Interviewer: A glutamate on one of the target's helices meets the nanobody's CDR2 loop through several hydrogen bonds. The target is an HTH cro/C1-type domain-containing protein from Bacillaceae.

Target sequence: MEFGPILRKMRKSAGLSQEDMAHELHMSISNISRLETGKYELKAIDLLNWVNVTGSQEVLAAMVLGVDVGMLQHALDLISTMAVGFIGGIINGFF

Starting nanobody: DVQLVESGGGLVQPGGSLRLSCAASESIVSLYPMAWYRQGPGEQRELVAVIFPRGTTRYADSVKGRFTISRDNAKNMVYLLMSNLRPEDTAVYYCNRKNGEPWGQGTQVTVSS

Co-folded model of the target and the binder:
Amino acid sequence: MEFGPILRKMRKSAGLSQEDMAHELHMSISNISRLETGKYELKAIDLLNWVNVTGSQEVLAAMVLGVDVGMLQHALDLISTMAVGFIGGIINGFF
Amino acid sequence: DVQLVESGGGLVQPGGSLRLSCAASESIVSLYPMAWYRQGPGEQRELVAVIFPRGTTRYADSVKGRFTISRDNAKNMVYLLMSNLRPEDTAVYYCNRKNGEPWGQGTQVTVSS
């Protein structure tokens, strides 16, 4: 289970340097680096704080569901389209 | 759901200044990165500035040194101070959490001589 690269991707996608991330999480730059290289064990609270600071809730959802982020967004789009179709069928008169 | 209301837009001459305001209905927005976006006529919406929960800021290259994003977590407000405005800054400006939906109506900024 390699979280380091995922953490780095979240940070980079948010446009934050390691120094910025250290400031936002109230951690040392050294600790940020060690989390991203997998030299420190990632605690659940560290992951949640990382997700919140970077605004990467879709990545957390994908990890929980065991799917790729792109697959999750595609599935949500599909479900949303199906829900609209279902509601439209009800309104258009078989009830 | 968190509601976001943009205000403070208007007509301004080149070189002028405006301060945009974004009022959030819930204090939970203080936990997220908040951003200003803009969309010009016939253009795609683009990210302008981001402010992170503990005050780190990032700016699009086109606005660096002219725009300042800030937040007041006690009042659930996000601001964009725009200085030295140019005609190319003309757009509808939107406030949202980074990667958030849905979008509000925005506030129009028009820079015209």

Designer: That is target E24, numbering each chain sequentially rather than by an antibody scheme. Every structure and outcome here is computed, and no affinity is measured. Each design is compared with the parent, the best so far.

Interviewer: Binder F52, in CDR2, rests against target A14, L16 and E24. In the model, does F52M tighten or loosen the complex?

Designer: It loosens it, leaving no reliable pose. Flexible methionine probably cannot replace the broad ring over this largely nonpolar patch.

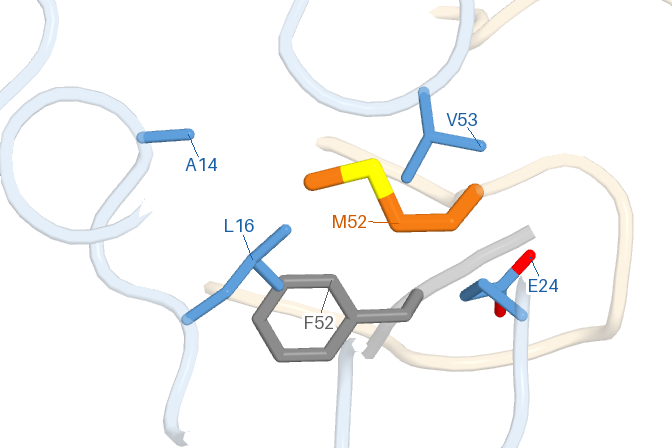
F52M beside target A14, L16, E24 and V53, with the old side chain gray, the new one orange and the target blue. The close-ups each come from a single predicted structure, whose polar contacts are dashed; some don't hold up in repeat predictions, and the text doesn't count them.

Interviewer: Binder P33, in CDR1, lies against target V53 and G55. Would P33V bind better or worse than the parent?

Designer: Worse, the prediction says, and its placement is uncertain. A branched side chain may crowd this close approach.

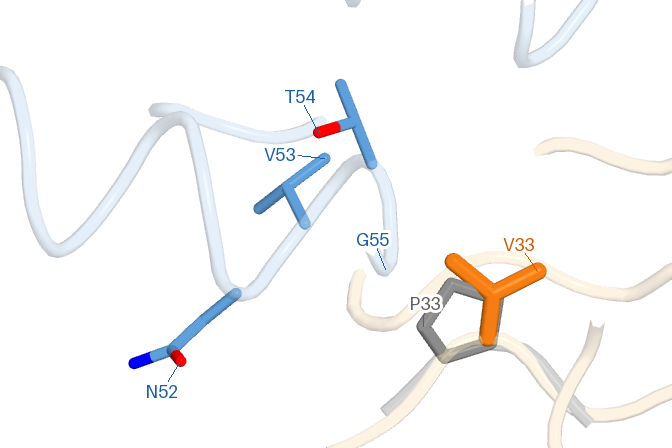
P33V overlaid on the parent's pose near target V53 and G55.

Interviewer: F52Y+T56E changes that ring and CDR2's T56, which touches target L16 and D20 and hydrogen-bonds to E24 through backbone and side chain. Any binding benefit?

Designer: None; it is a predicted liability, without a dependable pose. Glutamate beside two target acids is suspect, though the tyrosine hydroxyl could also contribute.

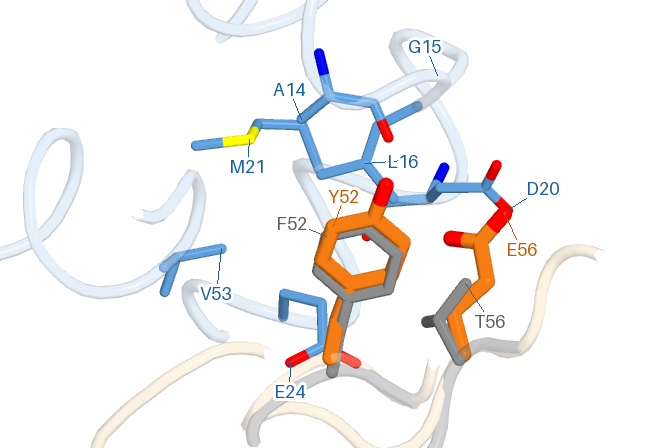
F52Y+T56E overlaid near target L16, D20 and E24.

Interviewer: I need a binder at least as good as the parent. Binder Y32 grazes target N52 and Q57, while R54 leans on E24 and bonds through backbone to H23 and E24. Does Y32L+R54K clear that bar?

Designer: Yes, it matches the parent in prediction, though it isn't kept. In a shifted pose, L32 meets target N52, and K54 retains the backbone bonds and reaches H26. Lysine plausibly stands in as another long, positive side chain.

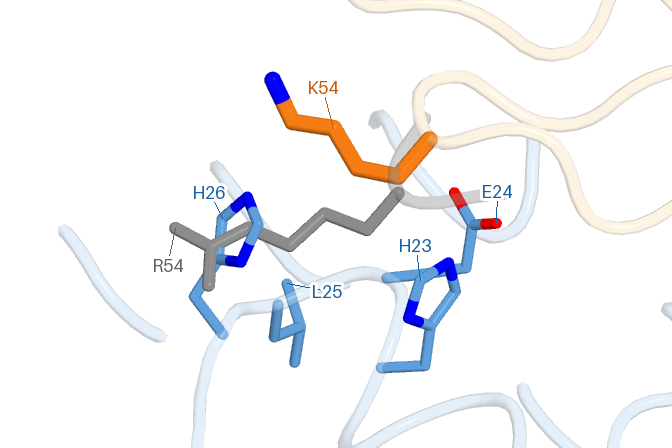
R54K beside target H23, E24 and H26.

Interviewer: CDR2's P53 sits against target V53, and T56 bonds to E24. Does P53I+T56S tighten or loosen the modelled complex?

Designer: It loosens it, and no clear pose emerges. Losing proline's rigidity or threonine's methyl group could each be responsible.

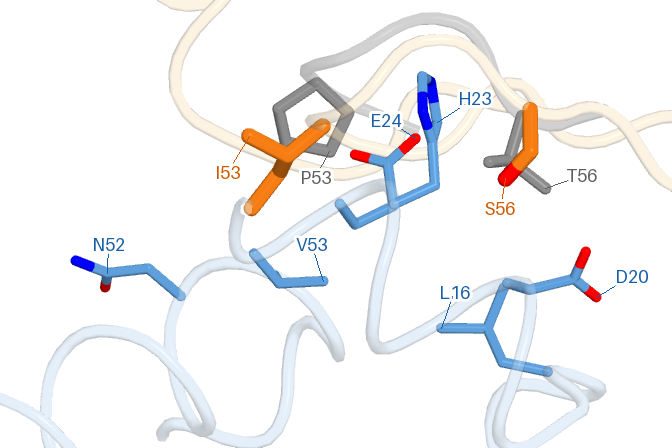
P53I+T56S overlaid near target D20, E24 and V53.

Interviewer: P33L+P53I replaces both binder prolines that touch target V53. Better or worse?

Designer: Predicted worse, with the placement unresolved. The larger side chains may not fit around that valine, but their effects can't be separated.

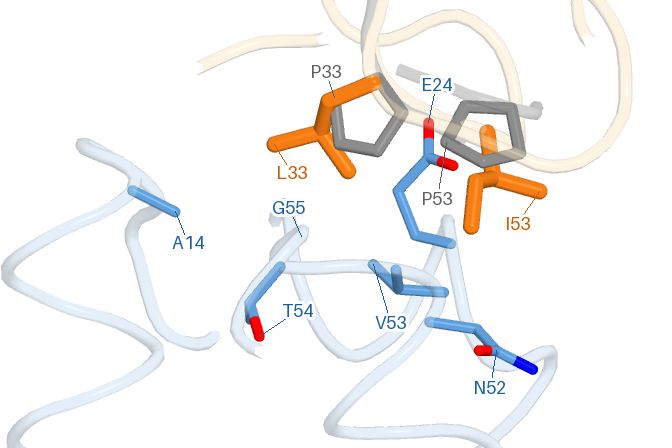
P33L+P53I overlaid near target V53 and G55.

Interviewer: Is there any benefit from T56H, where the binder's hydroxyl bonds to target E24?

Designer: No, it is a computed liability and lacks a trustworthy pose. Histidine can hydrogen-bond, but its ring probably fits poorly among target L16, D20 and E24.

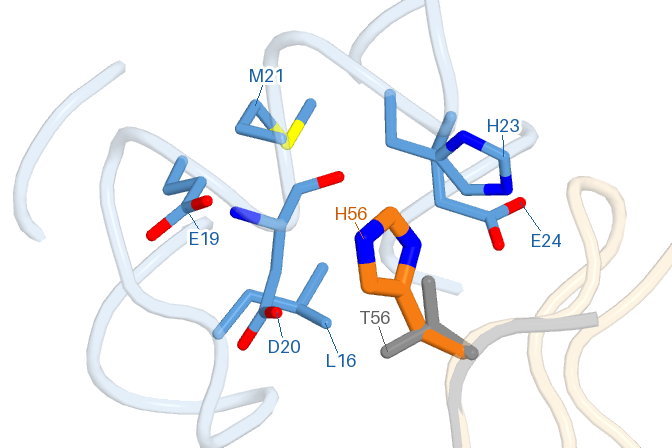
T56H overlaid near target L16, D20 and E24.

Interviewer: Binder R54 makes its bonds to target H23 and E24 through backbone. Does R54T at least equal the parent?

Designer: No, it falls short in the model, with no settled pose. Since the lysine design holds up, length or positive charge may matter near E24.

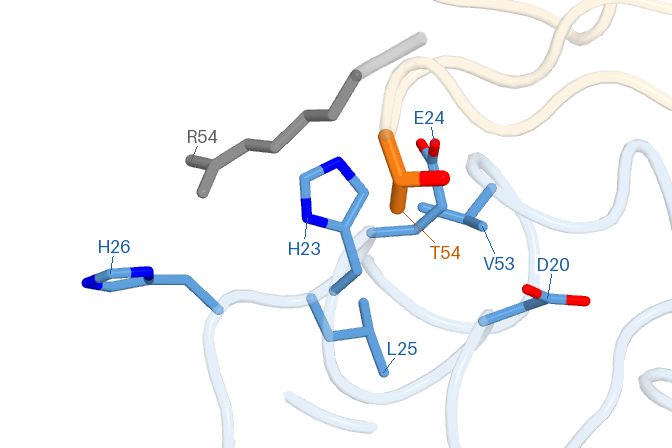
R54T overlaid near target H23, E24 and H26.

Interviewer: CDR1's L31 only brushes target N52. Does L31I tighten or loosen things?

Designer: Neither; predicted binding is about unchanged, so the parent stays. The pose moves and I31 gains a backbone hydrogen bond to N52, which shows that an added contact need not bring a gain.

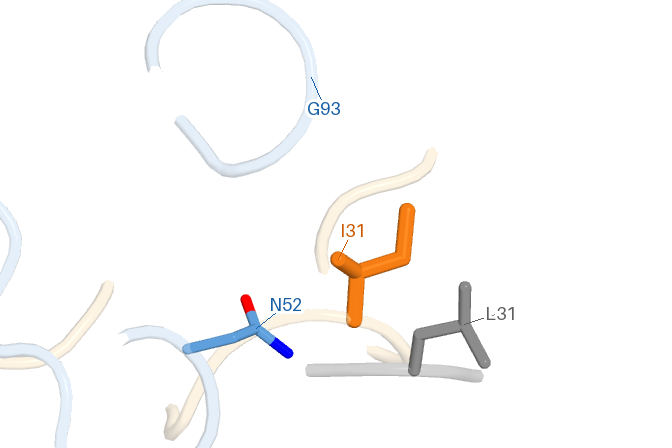
L31I beside target N52.

Interviewer: P53G removes the binder ring that touches target V53. Would it bind better or worse?

Designer: Worse, by prediction, and it finds no convincing pose. Glycine gives up that packing and probably leaves CDR2 too flexible.

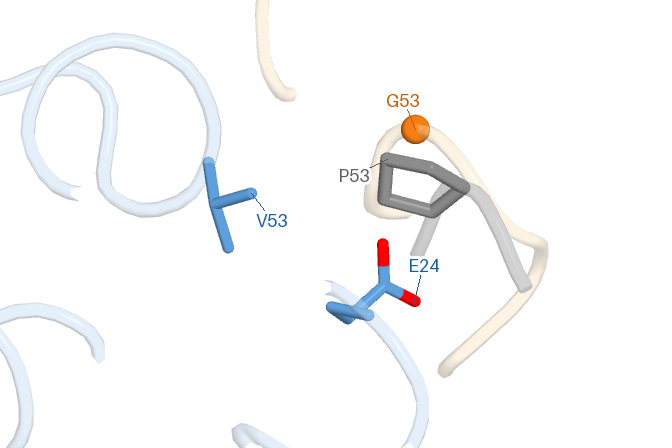
P53G near target E24 and V53.

Interviewer: Binder G55 bonds through its backbone to target E24, and CDR3's K98 skims target S13, A14 and G55. Any benefit from G55R+K98L?

Designer: Yes, a large predicted benefit, and this becomes the parent. R55 keeps the backbone bond, while L98 lightly touches target A14, T54 and G55. The pose shifts: binder L31 and Y32 engage target N52, R54 packs against H23, and R58 loses its salt bridge to D20. Arginine may suit the acidic surroundings, or leucine the uncharged patch, but neither edit is isolated.

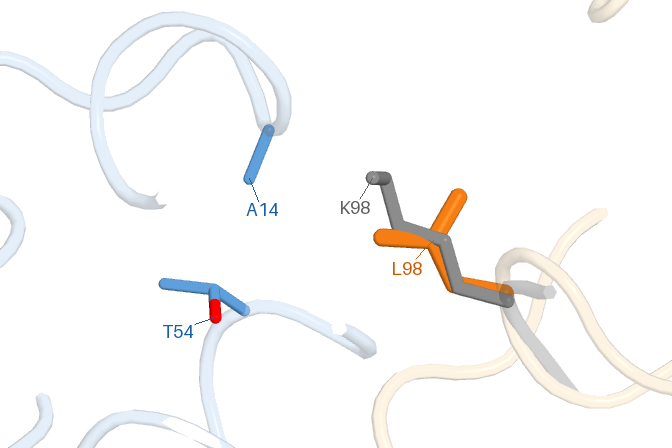
K98L near target A14 and T54, with the old binder laid onto the new pose.

Interviewer: Binder L31 now has a backbone bond to target N52, and L98 lies lightly by A14. Is L31Y+L98E at least as good as this parent?

Designer: No, it is predicted to fall far short, with no credible pose. A negative charge beside A14 could be costly, although the tyrosine may share the blame.

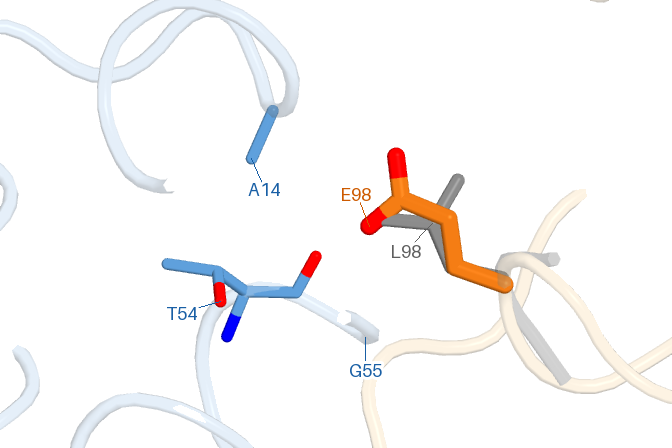
L98E overlaid near target A14, T54 and G55.

Interviewer: Binder P33 and F52 both contact target V53, with F52 also covering A14, L16 and E24. Does P33M+F52V tighten or loosen the complex?

Designer: It loosens the modelled complex greatly, and the placement is unreliable. Crowding at 33, lost coverage at 52, or both could explain it.

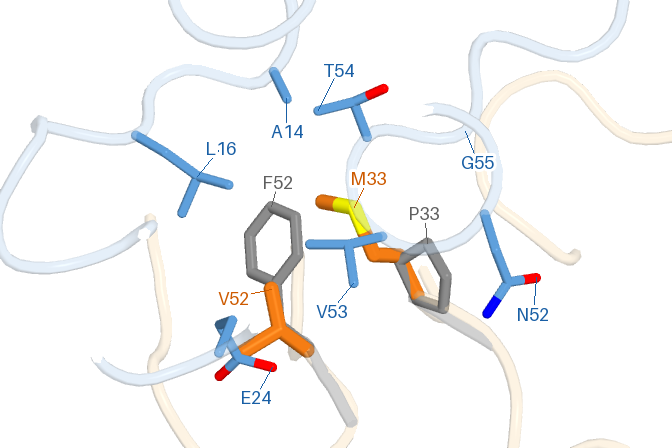
P33M+F52V overlaid near target A14, L16 and V53.

Interviewer: CDR2's R58 rests on target G15 and bonds to its backbone. Is R58K better or worse?

Designer: Better in the prediction, so it is the new parent. The pose adjusts and K58 forms a salt bridge with target D20. The shorter side chain seems to place its charge better in this arrangement.

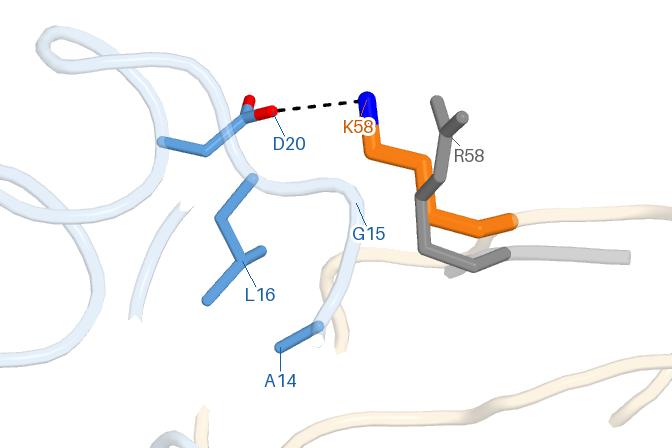
R58K beside target G15 and D20.

Interviewer: Binder R54 now packs on and bonds to target H23, E24 and H26, while L98 rests on A14. Any benefit from R54P+L98F?

Designer: None; it is a severe predicted liability with no firm pose. Proline lacks both a backbone NH and arginine's reach, which likely disrupts the bonding, though phenylalanine's bulk may also hurt.

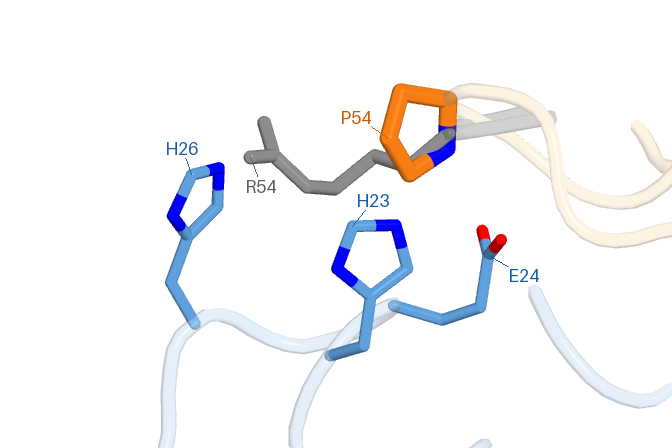
R54P overlaid near target H23, E24 and H26.

Interviewer: Binder P33 still sits on target V53. Does P33A meet the parent's standard?

Designer: Yes, and surpasses it in the model, becoming the parent. A33 makes a backbone-to-backbone hydrogen bond with target N52. Binder P53 regains contact with V53, and CDR3's R97 meets target Q57 and forms a salt bridge with E58. Any replacement for proline supplies an NH, but alanine is probably small enough to use it, unlike the larger residues tried.

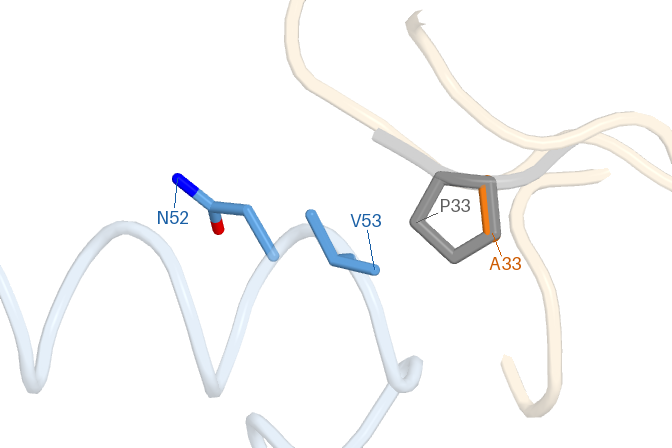
P33A near target N52 and V53, with the old binder laid onto the new pose.

Interviewer: Binder L98 just grazes target A14, T54, G55 and Q57. Does L98I tighten or loosen the complex?

Designer: It loosens the predicted complex. I98 packs against target G55, but the pose shifts, costing A33 its bond to N52 and R97 its hold on Q57 and E58. Branching nearer the backbone may nudge the binder out of position.

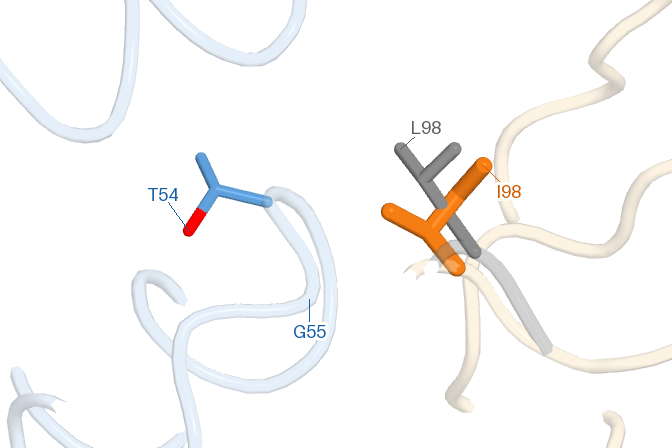
L98I near target T54 and G55, with the old binder laid onto the new pose.

Interviewer: Binder F52 spans target A14, L16, E24 and V53. Would F52L be better or worse?

Designer: Far worse, as computed. The binder shifts, and L52 retains L16 and E24 but loses A14 and V53. Being hydrophobic is apparently not enough; the ring seems needed to bridge both parts of the site.

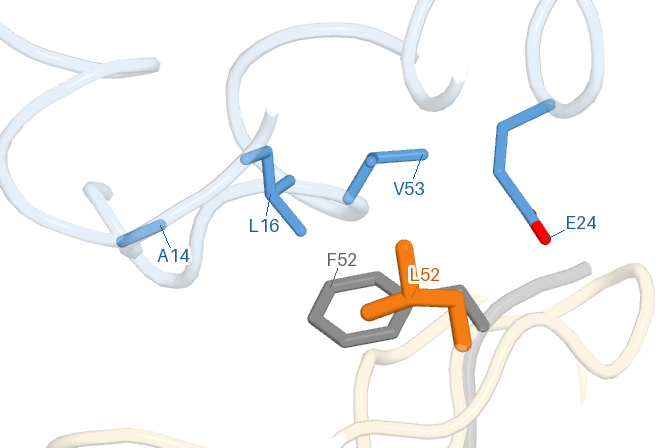
F52L beside target A14, L16, E24 and V53.

Interviewer: Binder L31 is at the fringe of target N52 and V53. Any benefit from L31F?

Designer: No predicted benefit and no harm, so the parent stands. The pose moves, yet F31 touches the same residues just as faintly, suggesting an edge position with room to spare.

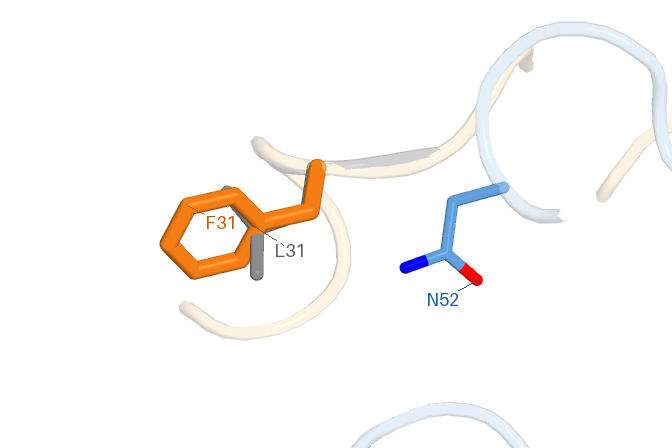
L31F near target N52, with the old binder laid onto the new pose.

Interviewer: Which design is best overall?

Designer: The one carrying P33A+G55R+R58K+K98L, which has a confidently modelled interface and is predicted to bind far better than the start.

Final nanobody: DVQLVESGGGLVQPGGSLRLSCAASESIVSLYAMAWYRQGPGEQRELVAVIFPRRTTKYADSVKGRFTISRDNAKNMVYLLMSNLRPEDTAVYYCNRLNGEPWGQGTQVTVSS

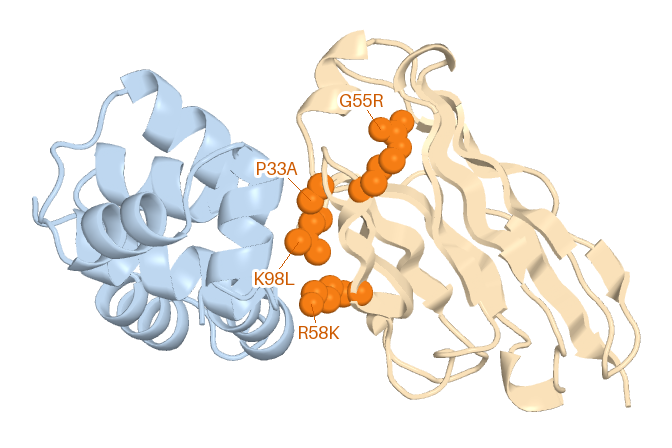
The final complex, with the target pale blue, the binder pale orange and the changed side chains as orange spheres.

Interviewer: So what does this target want from a binder?

Designer: The predictions favor a CDR2 that grips target E24 through the backbone of positions 54 to 56 and the T56 hydroxyl. Around that, they favor F52 across the nonpolar patch, P53 against target V53, a long positive residue at 54, and lysine at 58 for target D20. In CDR1, small A33 bonds to the backbone of target N52, while CDR3's R97 pairs with E58. R55 and L98 are supported as a pair, and position 31 tolerates isoleucine or phenylalanine.

They disfavor aliphatic replacements for F52, branching or bulk at 33, threonine at 54, isoleucine at 98, and giving up P53 or T56. Glutamate at 56 or 98 and proline at 54 also look risky, though each appears only alongside another edit.